Shaping a nanobody against a C-type lectin domain

A phenylalanine on a helix, with glutamates nearby and a strand edge alongside, marks the site considered here. The target is a C-type lectin domain-containing protein from Nematostella vectensis, and the binder is a nanobody. All structures and binding effects below, however plausible, are computed rather than measured.

Target sequence: MGWYVARAACVSLGGDLVKISSEEENQFVRTISASGGSWIGLKRENDGFRWVADNSLISYTSWAPGEPNGSGQCVWMGFTSLTKWDDNFCDYQYGFVCELLV

Starting nanobody: QVQLVESGGGVVQPGRSLRLSCAASGFISGIDSMGWYRQAPGKQRELVARINLGDGSTNYADSVKGRFTISRDNSKNTMYLQMNSLKPEDTAVYYCAAFFRRGNRLFLSYWGQGTQVTVSS

In silico complex, binder last:
């Protein structure tokens, strides 16, 4: 599904698209991600990339080589089957990872 | 990778029963709990039932409590939803979901494709 549809699904469950704050978290999210890649809760805003769950500016990064290249506003993981991130058009079809608090 | 495959949906008359199954495969060692969600046309996806795979505890939506029972097969990675006394308002696409936990954080990364349940006379 597209990024906005995926986010809406996560929000309807009482959560949001996943926030990744460390390499350890990045590896964990990759482990539970679909093989074709997954949307994460990172989106380009006017002042940089922000995590949608808490509106925080990006700090930890895992960009693929040459990324972000400005081609899109929404961020996905699994570029070339790795834990690396890529910015892409938000209507592209990927899996997704939600985060919920229990 | 985790794959979830739902089955058991169909068209039934009010008052009848259906049993949904969800088979999980792939990287399943990290699954904390599994659940069923449903989405009726024009509505948001809602929790129906969830079962914790560690302690067996269950949670149900108020609208299905007493009519639906979630269970699992201990020898297989299959979860079931027994749906009794079905009503027209139970008509929806039912989705299986798997949850992963790290600390107090719960993650959902897999939905099945859904199975249609239609309750009509």
């Amino acid at each position: 599904m597209g990024w906005y549809v995926a986010r809406a699904a996560c929000v309807s469950l009482g959560g949001d698209l996943v926030k990744i704050s460390s390499e350890e978290e990045n590896q964990f999210v990759r482990t539970i991600s679909a093989s074709g890649g997954s949307w994460i809760g990172l989106k380009r805003e006017n002042d940089g990339f922000r995590w949608v769950a808490d509106n925080s500016l990006i700090s930890y990064t895992s960009w693929a080589p040459g990324e972000p290249n400005g081609s899109g506003q929404c961020v996905w993981m699994g570029f070339t089957s790795l834990t690396k991130w890529d910015d892409n058009f938000c209507d592209y079809q990927y899996g997704f990872v939600c985060e919920l608090l229990v | 990778q985790v794959q979830l495959v739902e089955s058991g949906g169909g068209v039934v008359q009010p008052g009848r029963s259906l049993r949904l199954s969800c088979a999980a495969s792939g990287f399943i060692s990290g699954i904390d709990s599994m659940g069923w969600y449903r989405q009726a046309p024009g509505k948001q996806r809602e929790l129906v039932a969830r079962i914790n795979l560690g302690d067996g505890s269950t949670n149900y939506a108020d609208s299905v409590k007493g009519r639906f029972t979630i269970s699992r097969d201990n020898s297989k990675n299959t979860m079931y939803l027994q749906m009794n006394s079905l009503k027209p308002e139970d008509t929806a696409v039912y989705y299986c979901a798997a949850f992963f936990r790290r600390g107090n954080r719960l993650f959902l990364s897999y939905w099945g494709q859904g199975t249609q349940v239609t309750v009509s006379s």

Numbering is sequential along each chain, with no antibody scheme applied. The nanobody's third binding loop, CDR3, makes most of the contacts. Its Leu106 and Leu108 pair backbone to backbone with the target strand at Leu100 and Cys98, while their neighbours reach the target helix bearing Glu25, Phe28 and Ile32. Each trial alters the best nanobody so far, called the parent, and changes lie in CDR3 unless noted.

Trial 1 makes Phe107Arg, replacing a ring that rests against target Val18, Phe28, Ile32 and Glu99. Placed in the parent, it shifts predicted binding unfavorably. The arginine forms salt bridges with target Glu25 and Glu99 but leaves Ile32, so the new charge pairs probably fail to repay the lost nonpolar packing.

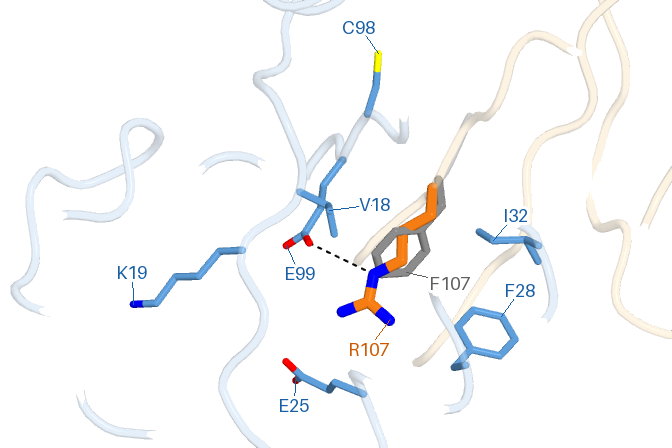
Phe107Arg, with the old side chain gray, the new one orange and target residues including Glu25, Phe28, Ile32 and Glu99 blue. In every panel, a dashed line is a polar contact in that particular model; the text counts only contacts that most of the models share.

Trial 2 combines Ile28Thr + Arg102Phe + Tyr110Ile. Ile28, in CDR1, has no lasting contact, Arg102 touches target Phe28, and Tyr110 hydrogen-bonds to the target backbone at Ile32 and Ser33. In the model the set appears neutral, and the parent stays. Phe102 adds target Glu24 and Glu25, while Ile110 loses the hydrogen bonds and only grazes target Ile32. Gains and losses may cancel.

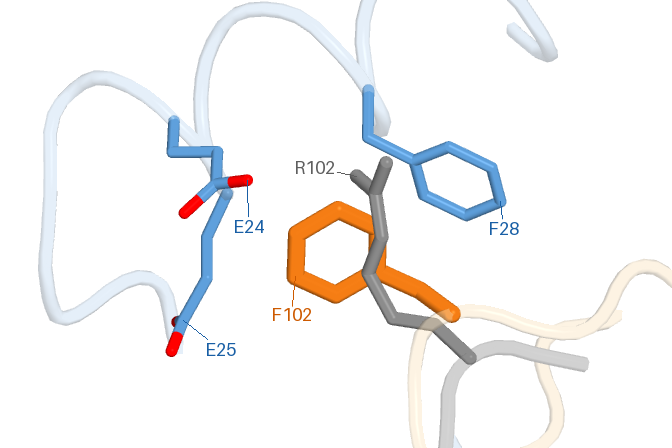
Arg102Phe beside target Glu24, Glu25 and Phe28.

Trial 3 makes Arg101Gln + Leu106Phe + Ser109Tyr. Arg101 and Leu106 touch target Val102, Leu106 also meets target Leu100, and Ser109 lies against target Ile32 and Val97, hydrogen-bonding to the former's backbone. The set seems to hurt predicted binding badly. No reliable complex emerges, so contacts cannot explain the loss, though tyrosine may be too large for the serine's place.

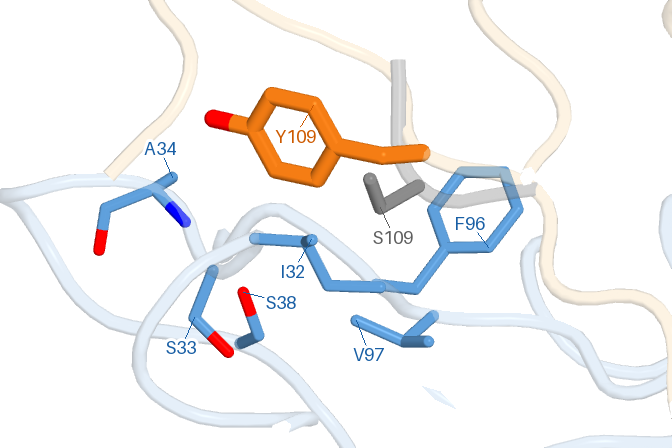
Ser109Tyr among target residues including Ile32, Phe96 and Val97.

Trial 4 pairs Gly30Ile + Arg102Phe. Gly30, in CDR1, has no regular partner, and Arg102 leans on target Phe28. When the pair is modelled, the complex is stabilized, and this variant becomes the parent. Ile30 reaches target Thr31, and Phe102 spreads over target Glu24, Glu25 and Phe28. Broader coverage of the helix is the likely benefit, but neither change can be credited alone.

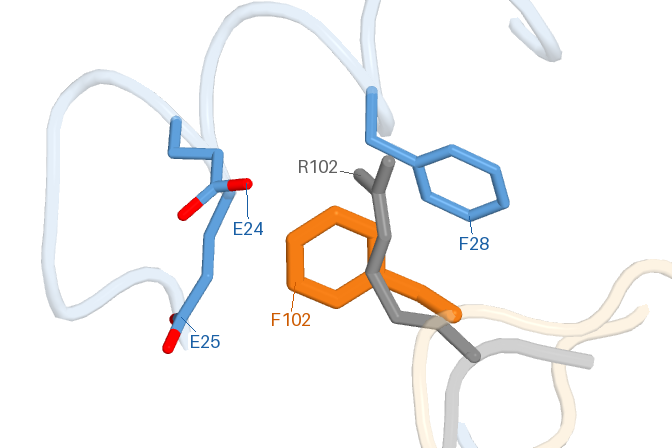
Arg102Phe with target Glu24, Glu25 and Phe28.

Trial 5 makes Phe102Leu + Asn104Asp, replacing that new ring and an asparagine that brushes target Val102. Affinity is estimated to be close to that of the parent, which is kept. Leu102 holds target Glu25 and Phe28, apparently enough of the ring's footprint, and Asp104 remains peripheral.

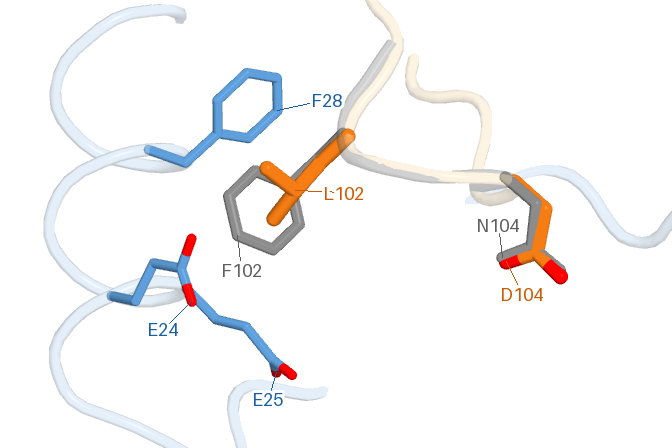
Phe102Leu + Asn104Asp with target Glu24, Glu25 and Phe28.

Trial 6 makes Phe99Gly + Phe100His + Phe102Tyr. The first two rings touch target Leu100 and Ile32 respectively, and the third covers the helix. In predicted binding, the variant is impaired. Gly99 loses its contact, His100 meets target Phe28 and Ile32, and Tyr102 hydrogen-bonds to target Glu24. Lost hydrophobic surface may be responsible, although binder Arg105 also loses a hydrogen bond.

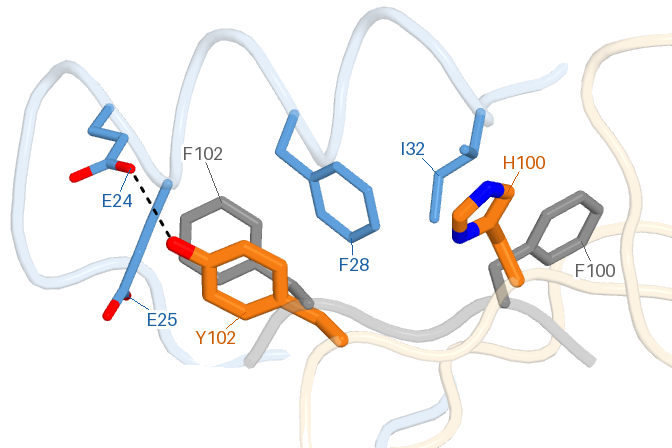
Phe100His + Phe102Tyr beside target Glu24, Glu25, Phe28 and Ile32.

Trial 7 pairs Arg105Ile + Ser109Asn. Arg105 forms salt bridges with target Glu25 and Glu99 and hydrogen-bonds to the backbone of target Lys19, while Ser109 sits against target Ile32 and Val97. The pair moves computed binding in an unfavorable direction. Ile105 merely touches target Glu99, and Asn109 keeps the serine's hydrogen bond but not its packing. Leaving two acidic groups without their positive partner is a plausible cost, though either change could contribute.

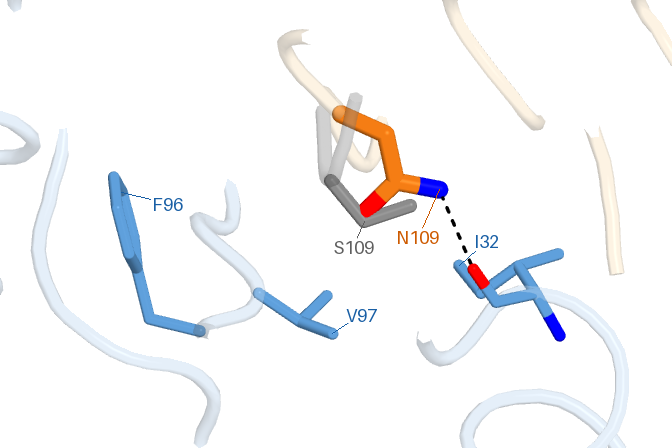
Ser109Asn beside target Ile32, Phe96 and Val97.

Trial 8 makes Phe102Leu alone, where the ring covers target Glu24, Glu25 and Phe28. By prediction it appears neutral, and the parent stands. Leucine gives up only target Glu24, suggesting that neither this contact nor an aromatic ring is essential.

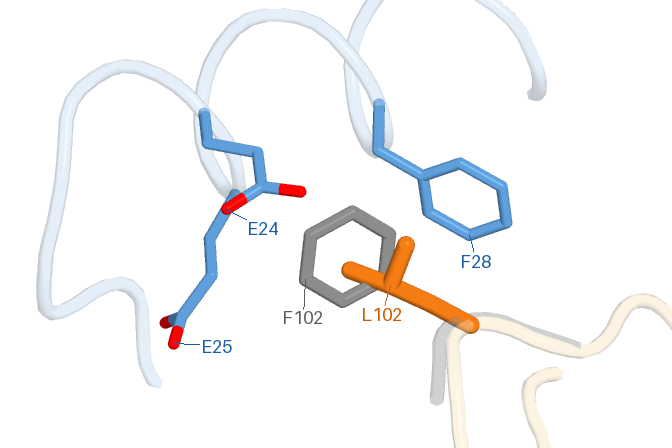
Phe102Leu beside target Glu24, Glu25 and Phe28.

Trial 9 combines Phe99Asn + Phe102Leu + Phe107Asp, replacing rings on target Leu100, on the helix, and between helix and strand. The set seems to harm predicted binding severely, and no dependable arrangement of the complex is found. Since Phe102Leu is tolerated alone, suspicion falls on the other changes. Asp107 would put a negative charge among nonpolar groups and near target Glu99.

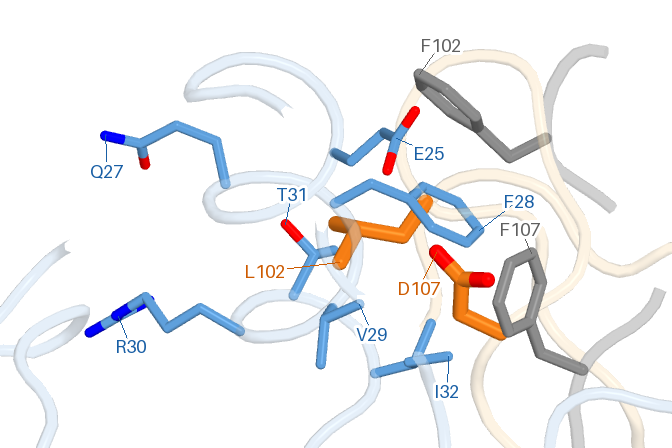
Phe102Leu + Phe107Asp laid onto the earlier design's pose, with target residues including Glu25, Phe28 and Ile32.

Trial 10 makes Phe102Val, again at the ring lying over target Glu24, Glu25 and Phe28. The modelled complex is destabilized. Valine retains only target Phe28, and binder Tyr110 slips off target Ala34. Valine branches close to the backbone and is probably too short to span the helix as leucine and phenylalanine do.

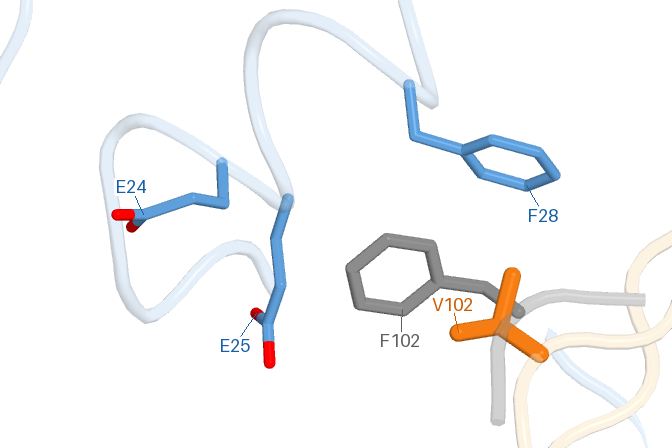
Phe102Val beside target Glu24, Glu25 and Phe28.

Trial 11 makes Tyr110Ile. The tyrosine touches target Ile32 and Ala34 and hydrogen-bonds to the target backbone at Ile32 and Ser33. Estimated affinity is higher than the parent's, and the change is carried forward. Isoleucine keeps both packing contacts without the hydrogen bonds, and binder Leu108 gains target Leu100. Hydrogen bonds must compete with water, so a compact nonpolar group may serve better here. The same change belongs to the neutral set in trial 2, so its effect may depend on the changes around it.

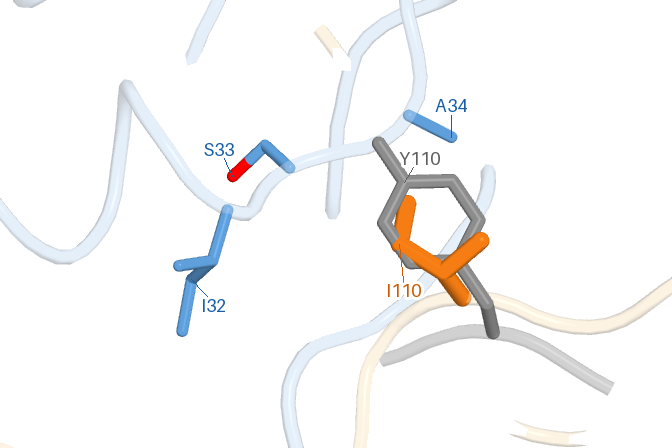
Tyr110Ile beside target Ile32, Ser33 and Ala34.

Trial 12 makes Asn52Arg + Phe102Leu + Ile110Tyr. Asn52, in CDR2, has no persistent contact, Phe102 covers the helix, and Ile110 touches target Ile32 and Ala34. As for computed binding, the variant is impaired. Arg52 finds no partner, Leu102 drops target Glu24, and Tyr110 regains its hydrogen bonds, while binder Leu108 leaves target Leu100. Undoing the previous change is the likeliest cause.

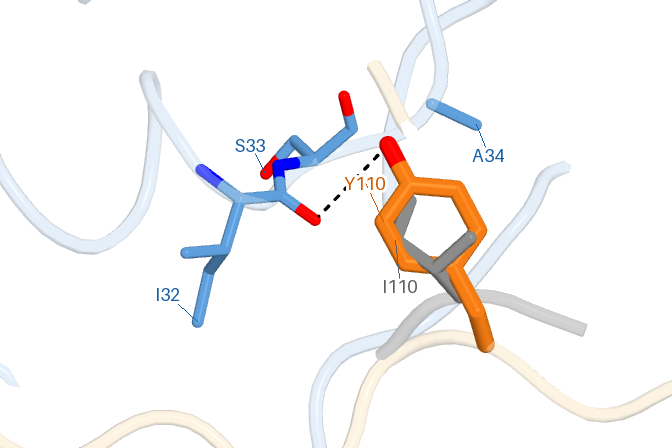
Ile110Tyr beside target Ile32, Ser33 and Ala34.

Trial 13 combines Ser33His + Asn52Arg + Phe99Ile, one change in each CDR. Of the old residues, only Phe99 steadily touches the target, at Leu100. The set shifts predicted binding favorably and gives the new parent. Ile99 keeps that contact, His33 and Arg52 make no lasting ones, and binder Phe107 gains target Val97. These small differences do not clearly explain the gain or assign it to one change.

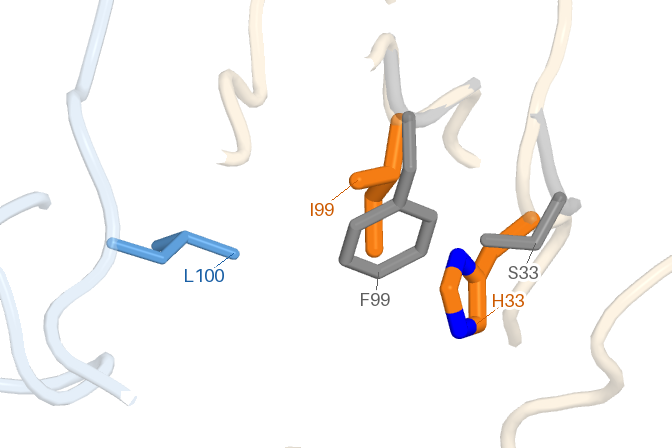
Ser33His + Phe99Ile with target Leu100.

Trial 14 makes Phe100Met + Phe102Tyr + Leu108Trp. The two rings lie on the helix, and Leu108 pairs with target Cys98 while touching target Leu100. The set appears to compromise modelled binding greatly. Met100 keeps target Ile32, Tyr102 holds only target Phe28, and Trp108 keeps the pairing but turns toward target Leu13 and Phe96. Binder Gln44, Ser109 and Ile110 each lose a contact, suggesting that the bulky tryptophan disturbs the fit.

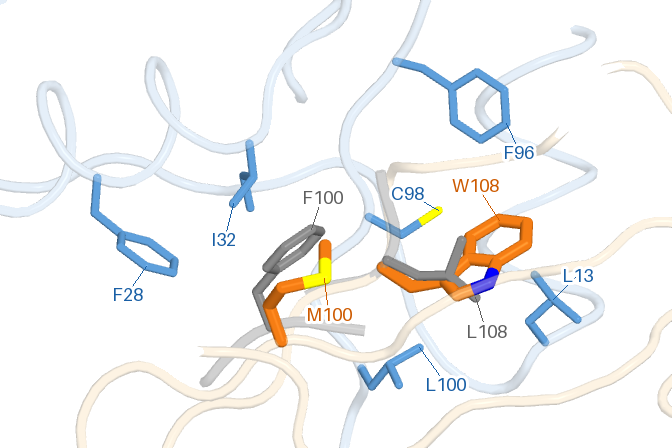
Phe100Met + Leu108Trp among target residues including Leu13, Ile32, Phe96 and Cys98.

Trial 15 pairs Ile99Leu + Ser109Glu, at residues touching target Leu100 and target Ile32 and Val97, respectively. The pair seems very damaging to predicted binding. Leu99 scarcely reaches its partner, and Glu109 abandons the serine's contacts for target Ser33 and Ala34. A long, charged side chain probably fits this largely nonpolar spot poorly.

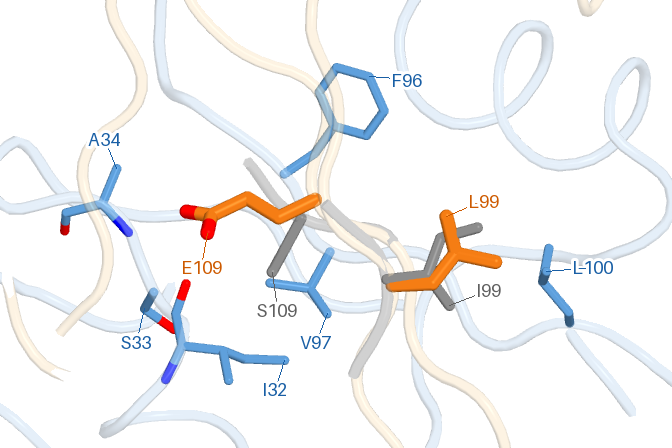
Ile99Leu + Ser109Glu with target residues including Ile32, Ala34, Val97 and Leu100.

Trial 16 makes Phe102Tyr + Phe107Leu, altering two rings that both touch target Phe28. When modelled, the complex is essentially unaffected, and the parent remains. Tyr102 covers target Glu25 and Phe28. Leu107 loses target Val18 and Val97 but keeps Phe28, Ile32 and Glu99, which may be the contacts that matter most there.

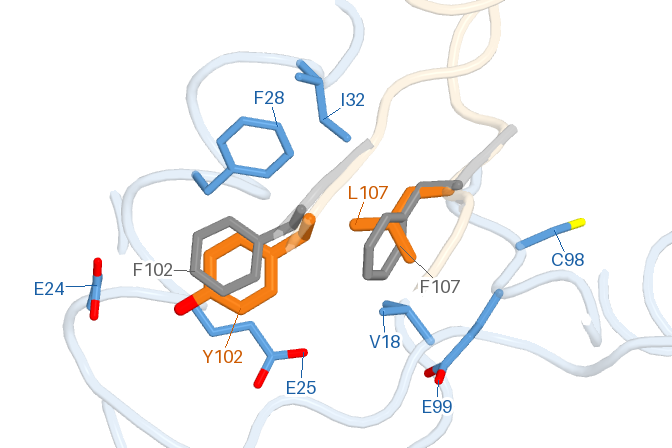
Phe102Tyr + Phe107Leu among target residues including Glu25, Phe28, Ile32 and Glu99.

Trial 17 makes Ile30Leu in CDR1, where isoleucine now only skims target Thr31 and Ile32. Estimated affinity is close to the parent's, so the isoleucine stays. Leucine grazes target Thr31, and so light a contact probably cannot distinguish the two shapes.

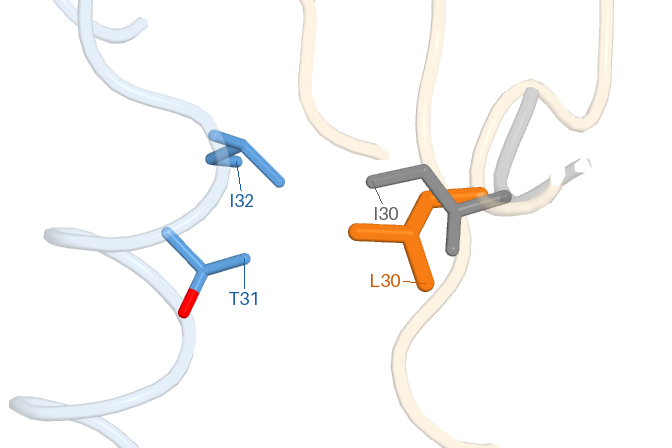
Ile30Leu beside target Thr31 and Ile32.

Trial 18 combines Asn104Asp + Ser109Glu + Ile110Tyr. Asn104 has no stable partner, Ser109 sits against target Ile32 and Val97, and Ile110 touches target Ala34. In predicted binding, the variant is greatly impaired. Asp104 stays free and Tyr110 restores its hydrogen bonds. Glu109 leaves target Ile32 and bonds to target Ala34 and Ser38, while binder Trp111 loses target Phe96. The glutamate may crowd the site, adding to the expected cost of the tyrosine.

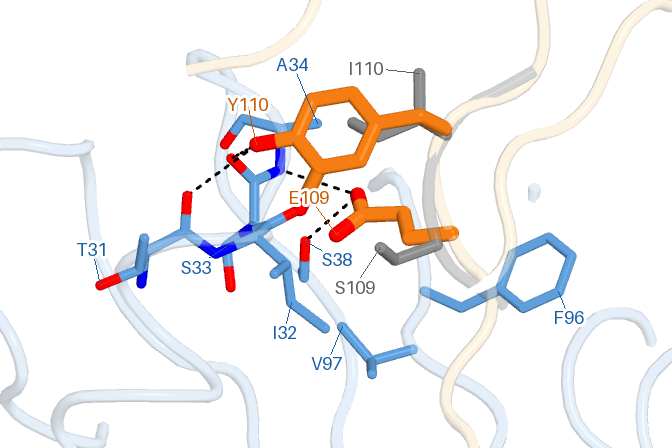
Ser109Glu + Ile110Tyr with target residues including Ile32, Ala34, Ser38 and Phe96.

Trial 19 makes Leu106Ile + Leu108Arg + Ser109Gly, altering both strand-pairing leucines and the serine bonded to target Ile32. Placed in the parent, the set shifts computed binding very unfavorably. The backbone pairing survives, but Arg108 trades target Leu100 for Leu13, and Gly109 loses the hydrogen bond and most of its packing. A charge on nonpolar surface and a looser loop could both contribute.

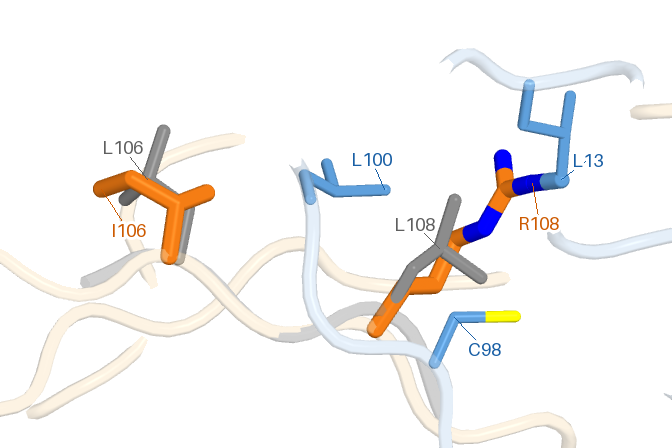
Leu106Ile + Leu108Arg with target Leu13, Cys98 and Leu100.

The best design is the one from trial 13, carrying Gly30Ile + Ser33His + Asn52Arg + Phe99Ile + Arg102Phe + Tyr110Ile. It is predicted to bind far better than the starting nanobody, and its interface is modelled with confidence.

Final nanobody: QVQLVESGGGVVQPGRSLRLSCAASGFISIIDHMGWYRQAPGKQRELVARIRLGDGSTNYADSVKGRFTISRDNSKNTMYLQMNSLKPEDTAVYYCAAIFRFGNRLFLSIWGQGTQVTVSS

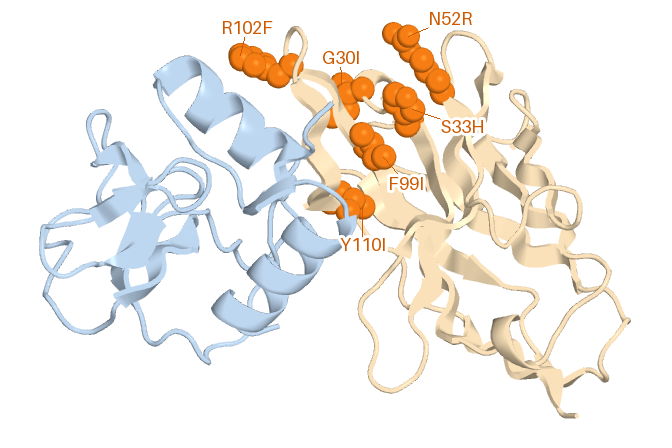
The whole final complex, with the target pale blue, the binder pale orange and the side chains that differ from the start as orange spheres.

The predictions favor a CDR3 that pairs with the target strand through binder positions 106 and 108 and covers target Phe28 and Ile32 with nonpolar side chains at 100, 102 and 107. Position 102 takes phenylalanine or leucine, and 107 takes phenylalanine or, at least alongside Tyr102, leucine. Isoleucine is preferred to tyrosine at 110. Binder Arg105 answers target Glu25 and Glu99, and the small, polar Ser109 bonds to the target backbone at Ile32. Binder Ile99 and Leu108 cover target Leu100, while framework Tyr37 and Trp111 cover target Leu13.

The predictions disfavor a charge at binder position 107 and a side chain as short as valine at 102. With less certainty, because these changes always come with others, they also argue against removing Arg105, putting glycine or asparagine at 99, putting tryptophan or arginine at 108, or replacing Ser109. On this target, extra polar bonds are not expected to make up for lost nonpolar fit.